Engineer: The target is a DUF222 domain-containing protein from Pseudonocardia: MSTDTTHRHHRQDGRPPVADRVTTALDELTDQFSAVAFERPNSDLAHAVRAERLAMICARRAAWWQLLMARRHRSGLSMLFTRAVIHAANQEQDRARFWRDAAADWRARAERRPTSDAAGAMSNHHDLGIAS

The starting design is a 74-residue minibinder: MEKKRENFAEYLFKFFQKQEKLASKFYKLVFELIKISGENEERAEELLEQIEELRKILRKQWKDFRKFFEKKLK

Modelled complex:
Amino acid sequence: MSTDTTHRHHRQDGRPPVADRVTTALDELTDQFSAVAFERPNSDLAHAVRAERLAMICARRAAWWQLLMARRHRSGLSMLFTRAVIHAANQEQDRARFWRDAAADWRARAERRPTSDAAGAMSNHHDLGIAS
Amino acid sequence: MEKKRENFAEYLFKFFQKQEKLASKFYKLVFELIKISGENEERAEELLEQIEELRKILRKQWKDFRKFFEKKLK
Repeated sequence: MSTDTTHRHHRQDGRPPVADRVTTALDELTDQFSAVAFERPNSDLAHAVRAERLAMICARRAAWWQLLMARRHRSGLSMLFTRAVIHAANQEQDRARFWRDAAADWRARAERRPTSDAAGAMSNHHDLGIAS
Repeated sequence: MEKKRENFAEYLFKFFQKQEKLASKFYKLVFELIKISGENEERAEELLEQIEELRKILRKQWKDFRKFFEKKLK
């Protein structure tokens, strides 16, 4: 508690508790996710690149939840804590997988349509504008 | 015949907004449970039930969107 030379925290960089570090990292990654998600790609390839970045952000969030889980085992925290953190990590893994799959689909379509047809890259003659 | 056809870009933005709001609520509940775990287990159980329900909703939205997404990109 007192001293600043322990290897726990309050050295030069002062490491906060793992839970605080996880919260901070997840908040920052959530801000990054929002900024990337609301970019406006103008081609199938640009959409794929955005999706890959979203997948990476989700994978990083999953890793932070997994770090918290690893620390939990040392402290013997409750089963409810464990189940909640597992749900959070699995949710981020599901999101990462979705965006990786989406990126692959966009890249495949970009290879089928290599021209840079601008505005609404996915809205072309295939969208018949069916009113229903 | 179902026919909620929207511009794909608009649908994608709406999906992002919906997912962002629910994911934020989901993680807020998880952090709240972590904070009170070991102190108020009745409340922690309530929070866990909400967390599990939200995860099911989020997973279903991803599955439904995935089917729509694959259809639009083929």

Where do they meet?

Analyst: The structures and outcomes here are all computed predictions, plausible but untested by experiment. The binder's two helices lie against a mostly helical site. The first covers hydrophobic target residues such as Leu26, Trp65, Phe81 and Trp99. The second follows the target from Leu80 to Arg112, mixing nonpolar contacts with salt bridges.

Engineer: How does a candidate with Lys3 to Asn, Leu33 to Met and Leu48 to Pro compare?

Analyst: It ranks far lower, with no reliable placement on the target. Lys3 has no lasting contact, but both leucines rest on the target's Leu80 and Ala84. Proline probably disrupts the second helix, though its effect isn't isolated.

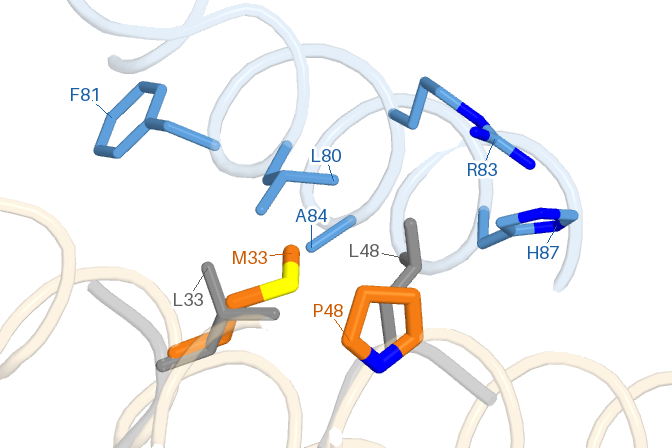
Leu48 to Pro and Leu33 to Met, overlaid on the earlier pose near target Leu80, Arg83 and Ala84, with old side chains gray, new ones orange and target residues blue. Only one of the repeated predictions is pictured each time, with dashes for its possible hydrogen bonds; a bond that most other predictions lack is treated as absent in the text.

Engineer: What about Phe13 to Gln, in the first helix?

Analyst: The modelled interaction gets weaker, and the pose becomes uncertain. Phe13 lies against the target's Phe38, an aromatic pairing that a polar amide may replace poorly in this design.

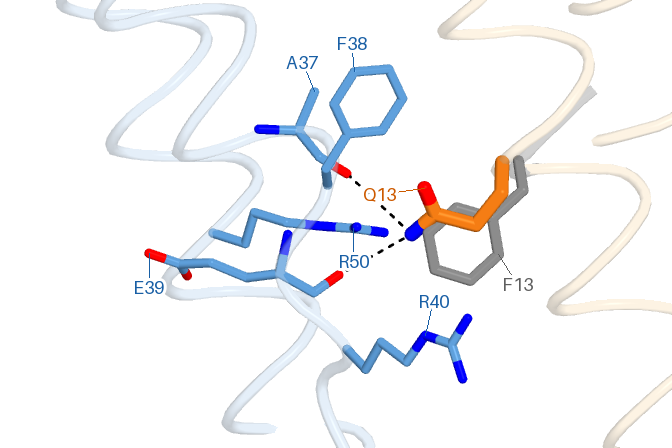
Phe13 to Gln, near target Ala37, Phe38 and Arg50.

Engineer: And Phe69 to Ile, in the second helix?

Analyst: That ranks much lower. Phe69 covers the target's Ala102, Asp105 and Trp106. Isoleucine is also hydrophobic, but shorter and branched near the backbone, so it may fit badly. There is no trustworthy pose to check.

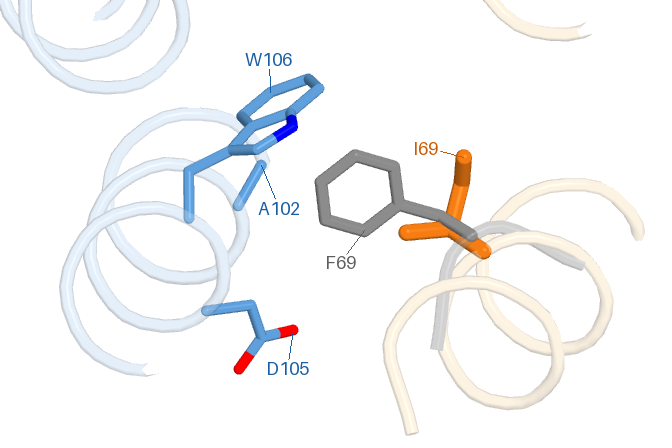
Phe69 to Ile, beside target Ala102, Asp105 and Trp106.

Engineer: What does Glu45 to Asp do?

Analyst: It makes the modelled interaction far weaker and leaves the placement unresolved. Glu45, in the second helix, leans on the target's Leu80. The charge is preserved, so aspartate's shorter reach or lower helix propensity may be responsible.

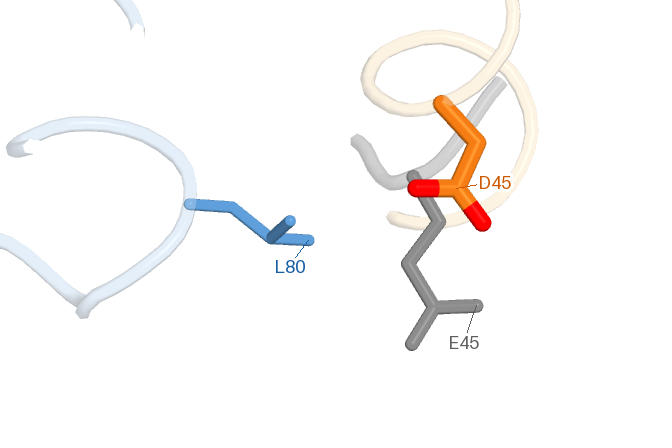
Glu45 to Asp, beside target Leu80.

Engineer: How about Arg5 to Gly, Leu12 to Phe and Arg59 to Lys?

Analyst: This candidate ranks lower. Leu12 sits against the target's Trp106, which phenylalanine only grazes. Arg59 forms a salt bridge to the target's Asp94, which lysine hardly reaches. Either loss could matter, while position 5 has no stable contact before or after.

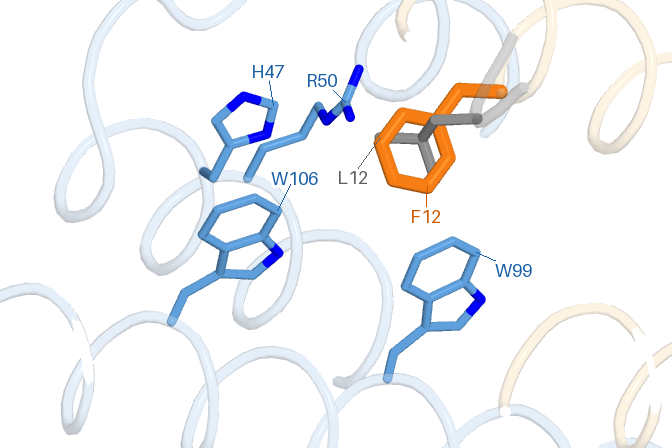
Leu12 to Phe, among target His47, Arg50, Trp99 and Trp106.

Engineer: What happens with Leu73 to Met, at the end of the second helix?

Analyst: The ranking is lower. Methionine keeps the same contacts with the target's Asp105, Trp106, Arg109 and Arg112, so these don't explain it. Among shifts elsewhere, binder Arg66 loses its salt bridge to target Asp105, which may contribute.

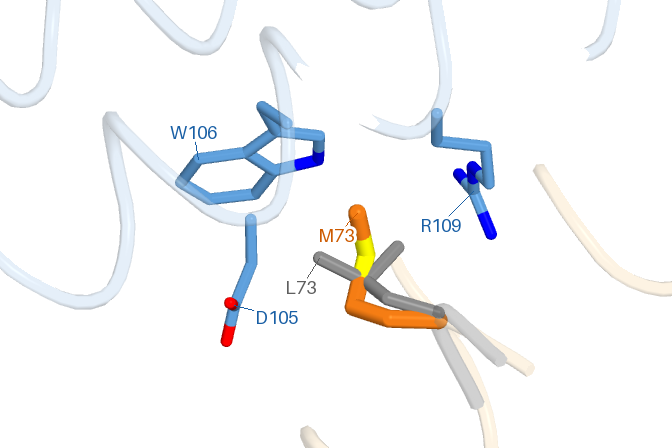
Leu73 to Met, beside target Asp105, Trp106 and Arg109.

Engineer: And Phe8 to Leu, early in the first helix?

Analyst: The modelled interaction weakens. Both side chains merely brush the target's Trp106, so the cost may be indirect. Binder Tyr27 loses packing against target Ala88 and Glu92, and binder Leu73 loses its backbone hydrogen bond to target Arg112.

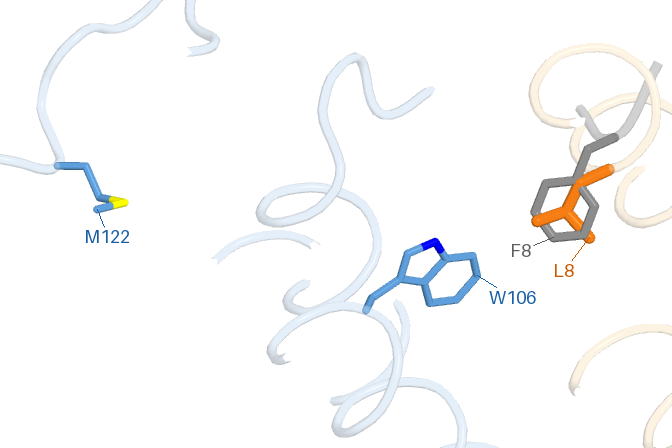
Phe8 to Leu, near target Trp106 and Met122.

Engineer: Suppose Phe16 to Leu, Phe31 to Leu and Arg55 to Asn come together.

Analyst: The ranking is about level, so the starting sequence remains the working design. Position 16 trades the target's Arg50 for Phe33, and position 31 loses target Leu26. Asn55 gives up the salt bridge to target Asp94 but hydrogen-bonds to target His87 and Gln91. Gains and losses may cancel.

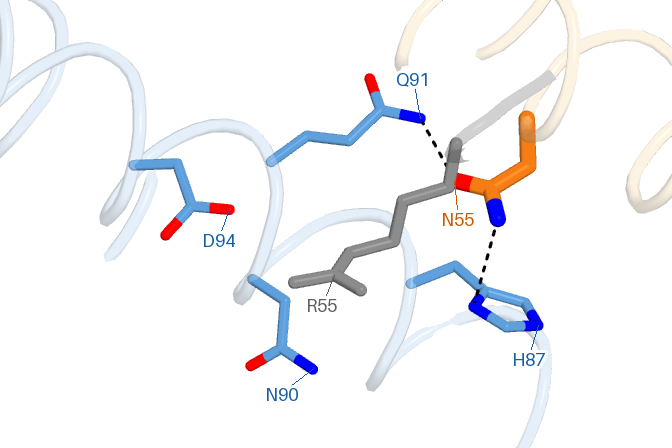
Arg55 to Asn, among target His87, Asn90, Gln91 and Asp94.

Engineer: What about Phe31 to Trp, in the first helix?

Analyst: It ranks far higher and becomes the working design. Tryptophan keeps the target's Leu26 and Trp65, lets go of its Thr23, and reaches its Val22 and Leu68. The larger ring probably fills this hydrophobic patch more completely.

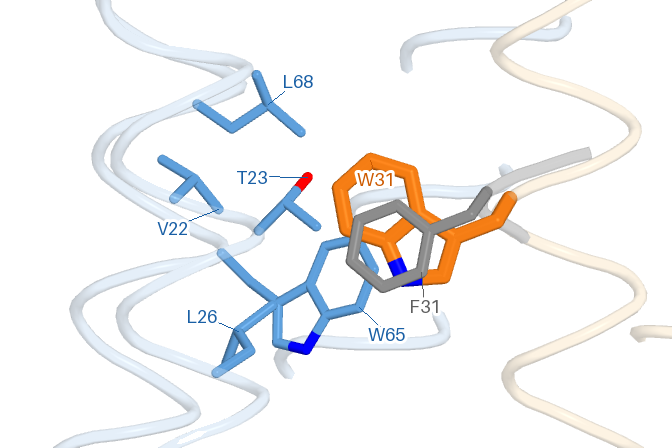
Phe31 to Trp, among target Val22, Leu26, Trp65 and Leu68.

Engineer: How does Lys72 to Leu fare?

Analyst: The modelled interaction gets much weaker, with no dependable pose. Lys72, late in the second helix, only skims the target's Arg109, so its contacts don't account for so large a drop.

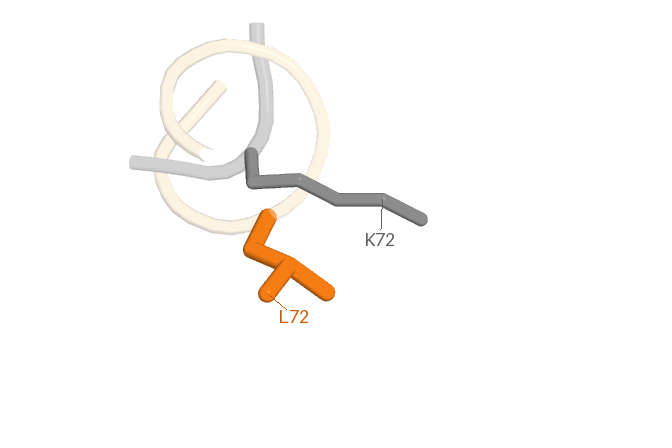
Lys72 to Leu, with no target residue near enough to draw.

Engineer: And Glu20 to Ser, in the first helix?

Analyst: That ranks lower. Glu20 touches the target's Phe33 and forms a salt bridge with its Arg95. Serine holds neither, and the binder shifts, which suggests that length and negative charge help position this helix.

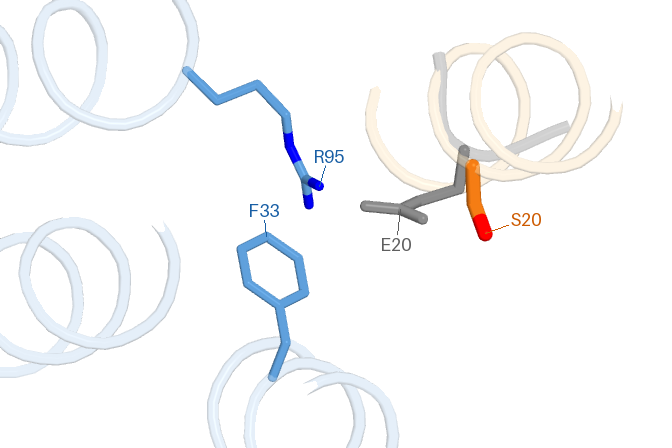
Glu20 to Ser, near target Phe33 and Arg95.

Engineer: What comes of Trp62 to Met, in the second helix?

Analyst: The modelled interaction gets stronger, and the replacement is kept. In the working design, Trp62 rests only on the target's Arg95, whereas methionine also meets its Phe98. Binder Phe15 gains target Phe98 and Trp99, and binder Phe16 gains target Arg50. A slimmer, flexible side chain may let its neighbours settle closer.

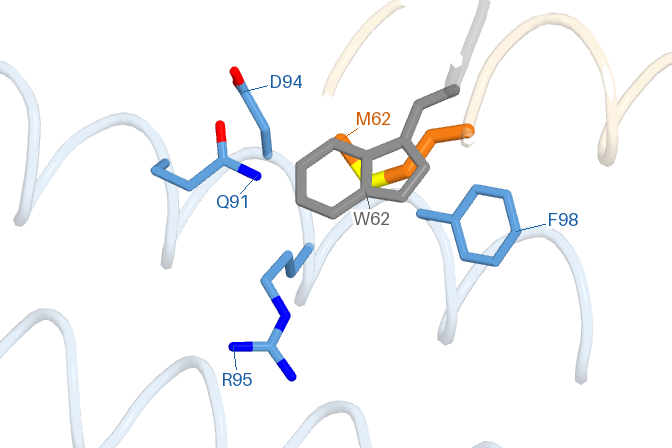
Trp62 to Met, beside target Asp94, Arg95 and Phe98.

Engineer: What about Leu48 to Asp, Ile51 to Gln and Leu73 to Trp?

Analyst: Together they rank far lower, and the binder can't be placed with confidence. Leu48 lies on the target's Arg83 and Ala84, and Ile51 on its His87. Polar replacements may spoil that packing, or tryptophan may crowd the target's Trp106 and Arg109. The effects can't be separated.

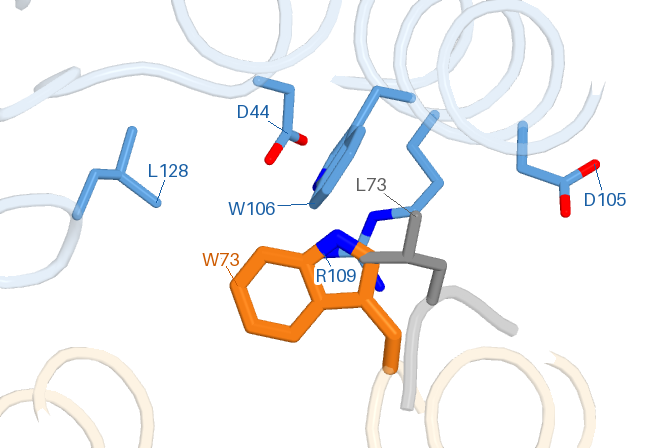
Leu73 to Trp, near target Asp105, Trp106 and Arg109.

Engineer: And Phe26 to Leu, Ile34 to Met and Leu73 to Met?

Analyst: This candidate ranks higher, and all three carry forward. Binder Leu26 keeps the target's Ala88 but loses its His87 and Gln91. Met34 keeps target Phe81 and exchanges target Val85 for Arg15 and Ala19, while Met73 retains leucine's partners. Binder Glu20 also gains a salt bridge to target Arg61. Since Met73 alone ranks lower in the starting design, the benefit may come from the other replacements or the changed surroundings.

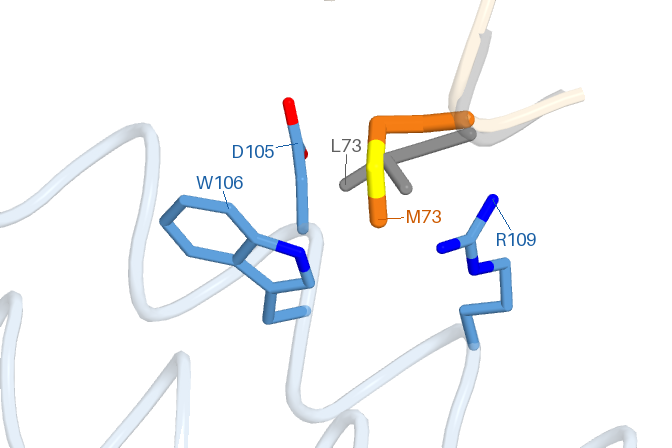
Leu73 to Met, alongside target Asp105, Trp106 and Arg109.

Engineer: How do Val30 to Ala, Leu33 to Ile and Phe65 to Met compare?

Analyst: The modelled interaction is essentially unchanged, and they aren't kept. Ala30 holds the target's Trp65 but loses its Phe81 and Ala84. Ile33 still meets target Leu80 and Phe81, and Met65 still meets target Phe98. Binder Trp31 picks up target Phe81, perhaps compensating.

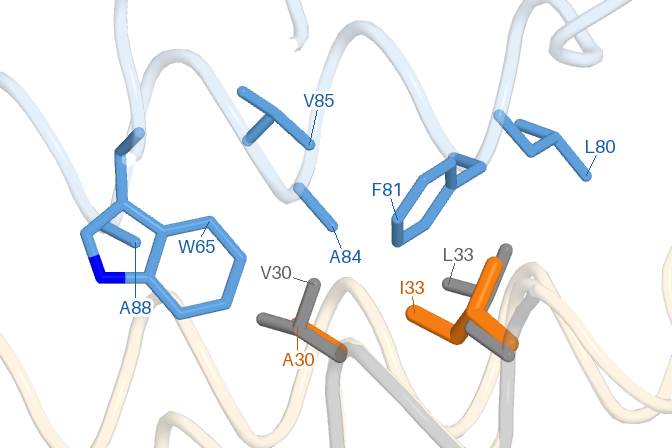
Val30 to Ala and Leu33 to Ile, among target Trp65, Leu80, Phe81 and Ala84.

Engineer: What of Phe13 to Gln, Phe16 to Ile and Asn40 to Asp?

Analyst: They rank about the same, so the working design stands. Gln13 leaves the target's Phe38 but hydrogen-bonds to its Arg50 and the backbone of its Ala37. Ile16 keeps target Phe33 and Trp99, losing Ala37, Arg50 and Leu54. Loop position 40 stays off the interface. The new hydrogen bonds may offset lost packing, so glutamine's earlier cost seems to depend on context.

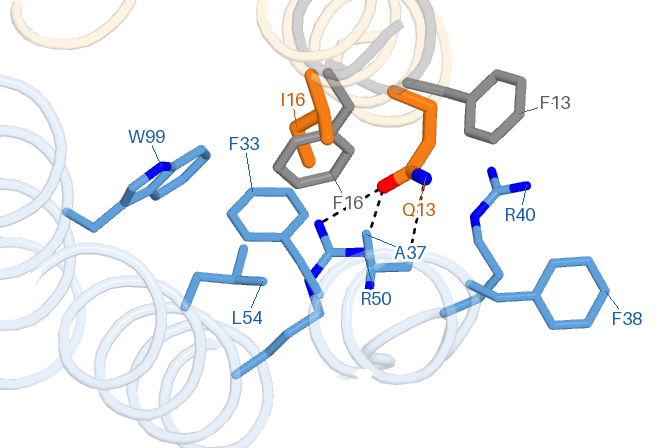
Phe16 to Ile and Phe13 to Gln, among target Phe33, Phe38, Arg50 and Trp99.

Engineer: And Phe15 to Tyr, Leu26 to Ala and Phe69 to Leu?

Analyst: The modelled interaction gets weaker. Position 15 loses the target's Phe98 and Trp99, position 26 loses its Ala88, and position 69 retains only its Trp106. Each replacement thins the packing, so any could contribute.

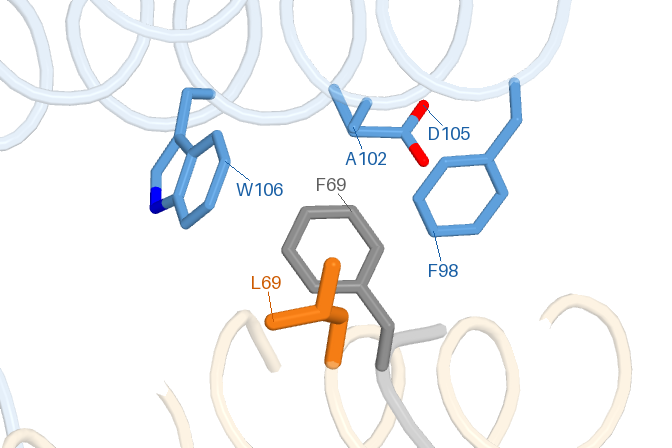
Phe69 to Leu, near target Ala102, Asp105 and Trp106.

Engineer: What does Tyr27 to Ala do, in the first helix?

Analyst: The ranking hardly moves, and the replacement isn't adopted. Alanine still touches the target's Trp65, but loses its Leu26 and the hydrogen bond to its Glu92. Those contacts apparently add little, or alanine's preference for helices makes up for them.

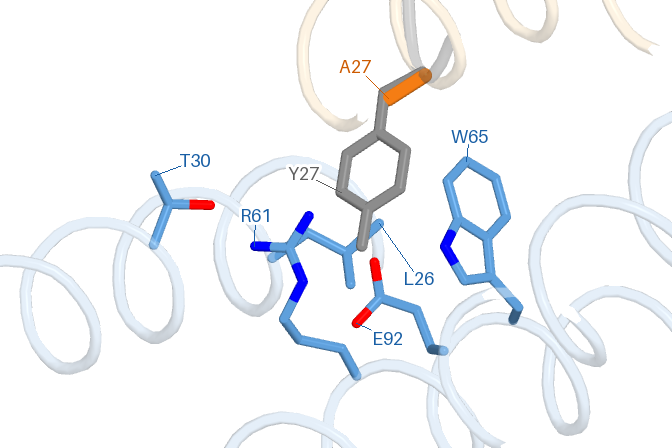
Tyr27 to Ala, near target Leu26, Trp65 and Glu92.

Engineer: Which design comes out best overall?

Analyst: The one carrying Phe26 to Leu, Phe31 to Trp, Ile34 to Met, Trp62 to Met and Leu73 to Met. It ranks far higher than the start and has a confidently predicted interface: MEKKRENFAEYLFKFFQKQEKLASKLYKLVWELMKISGENEERAEELLEQIEELRKILRKQMKDFRKFFEKKMK

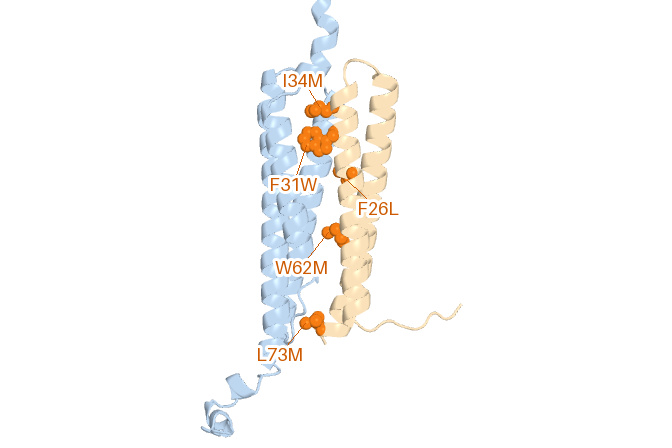
The final complex, with the target pale blue, the binder pale orange and side chains that differ from the start as orange spheres.

Engineer: So what does this target want from a binder?

Analyst: The predictions favor hydrophobic side chains sized to each patch. The clearest cases are tryptophan at binder position 31, against the target's Val22, Trp65 and Leu68, flexible methionine at 62 by its Phe98, and phenylalanine at 69 by its Trp106. They also favor glutamate at 20, between target Arg61 and Arg95. Nonpolar residues at 15, 26, 34, 48 and 51 look useful too, though that evidence comes from combined replacements.

The predictions argue against shortening Glu20, Glu45 or Phe69, against leucine at 8 or 72, and probably against proline or aspartate at 48. Binder positions 16, 27, 30 and 55 appear more forgiving, despite their extensive contacts.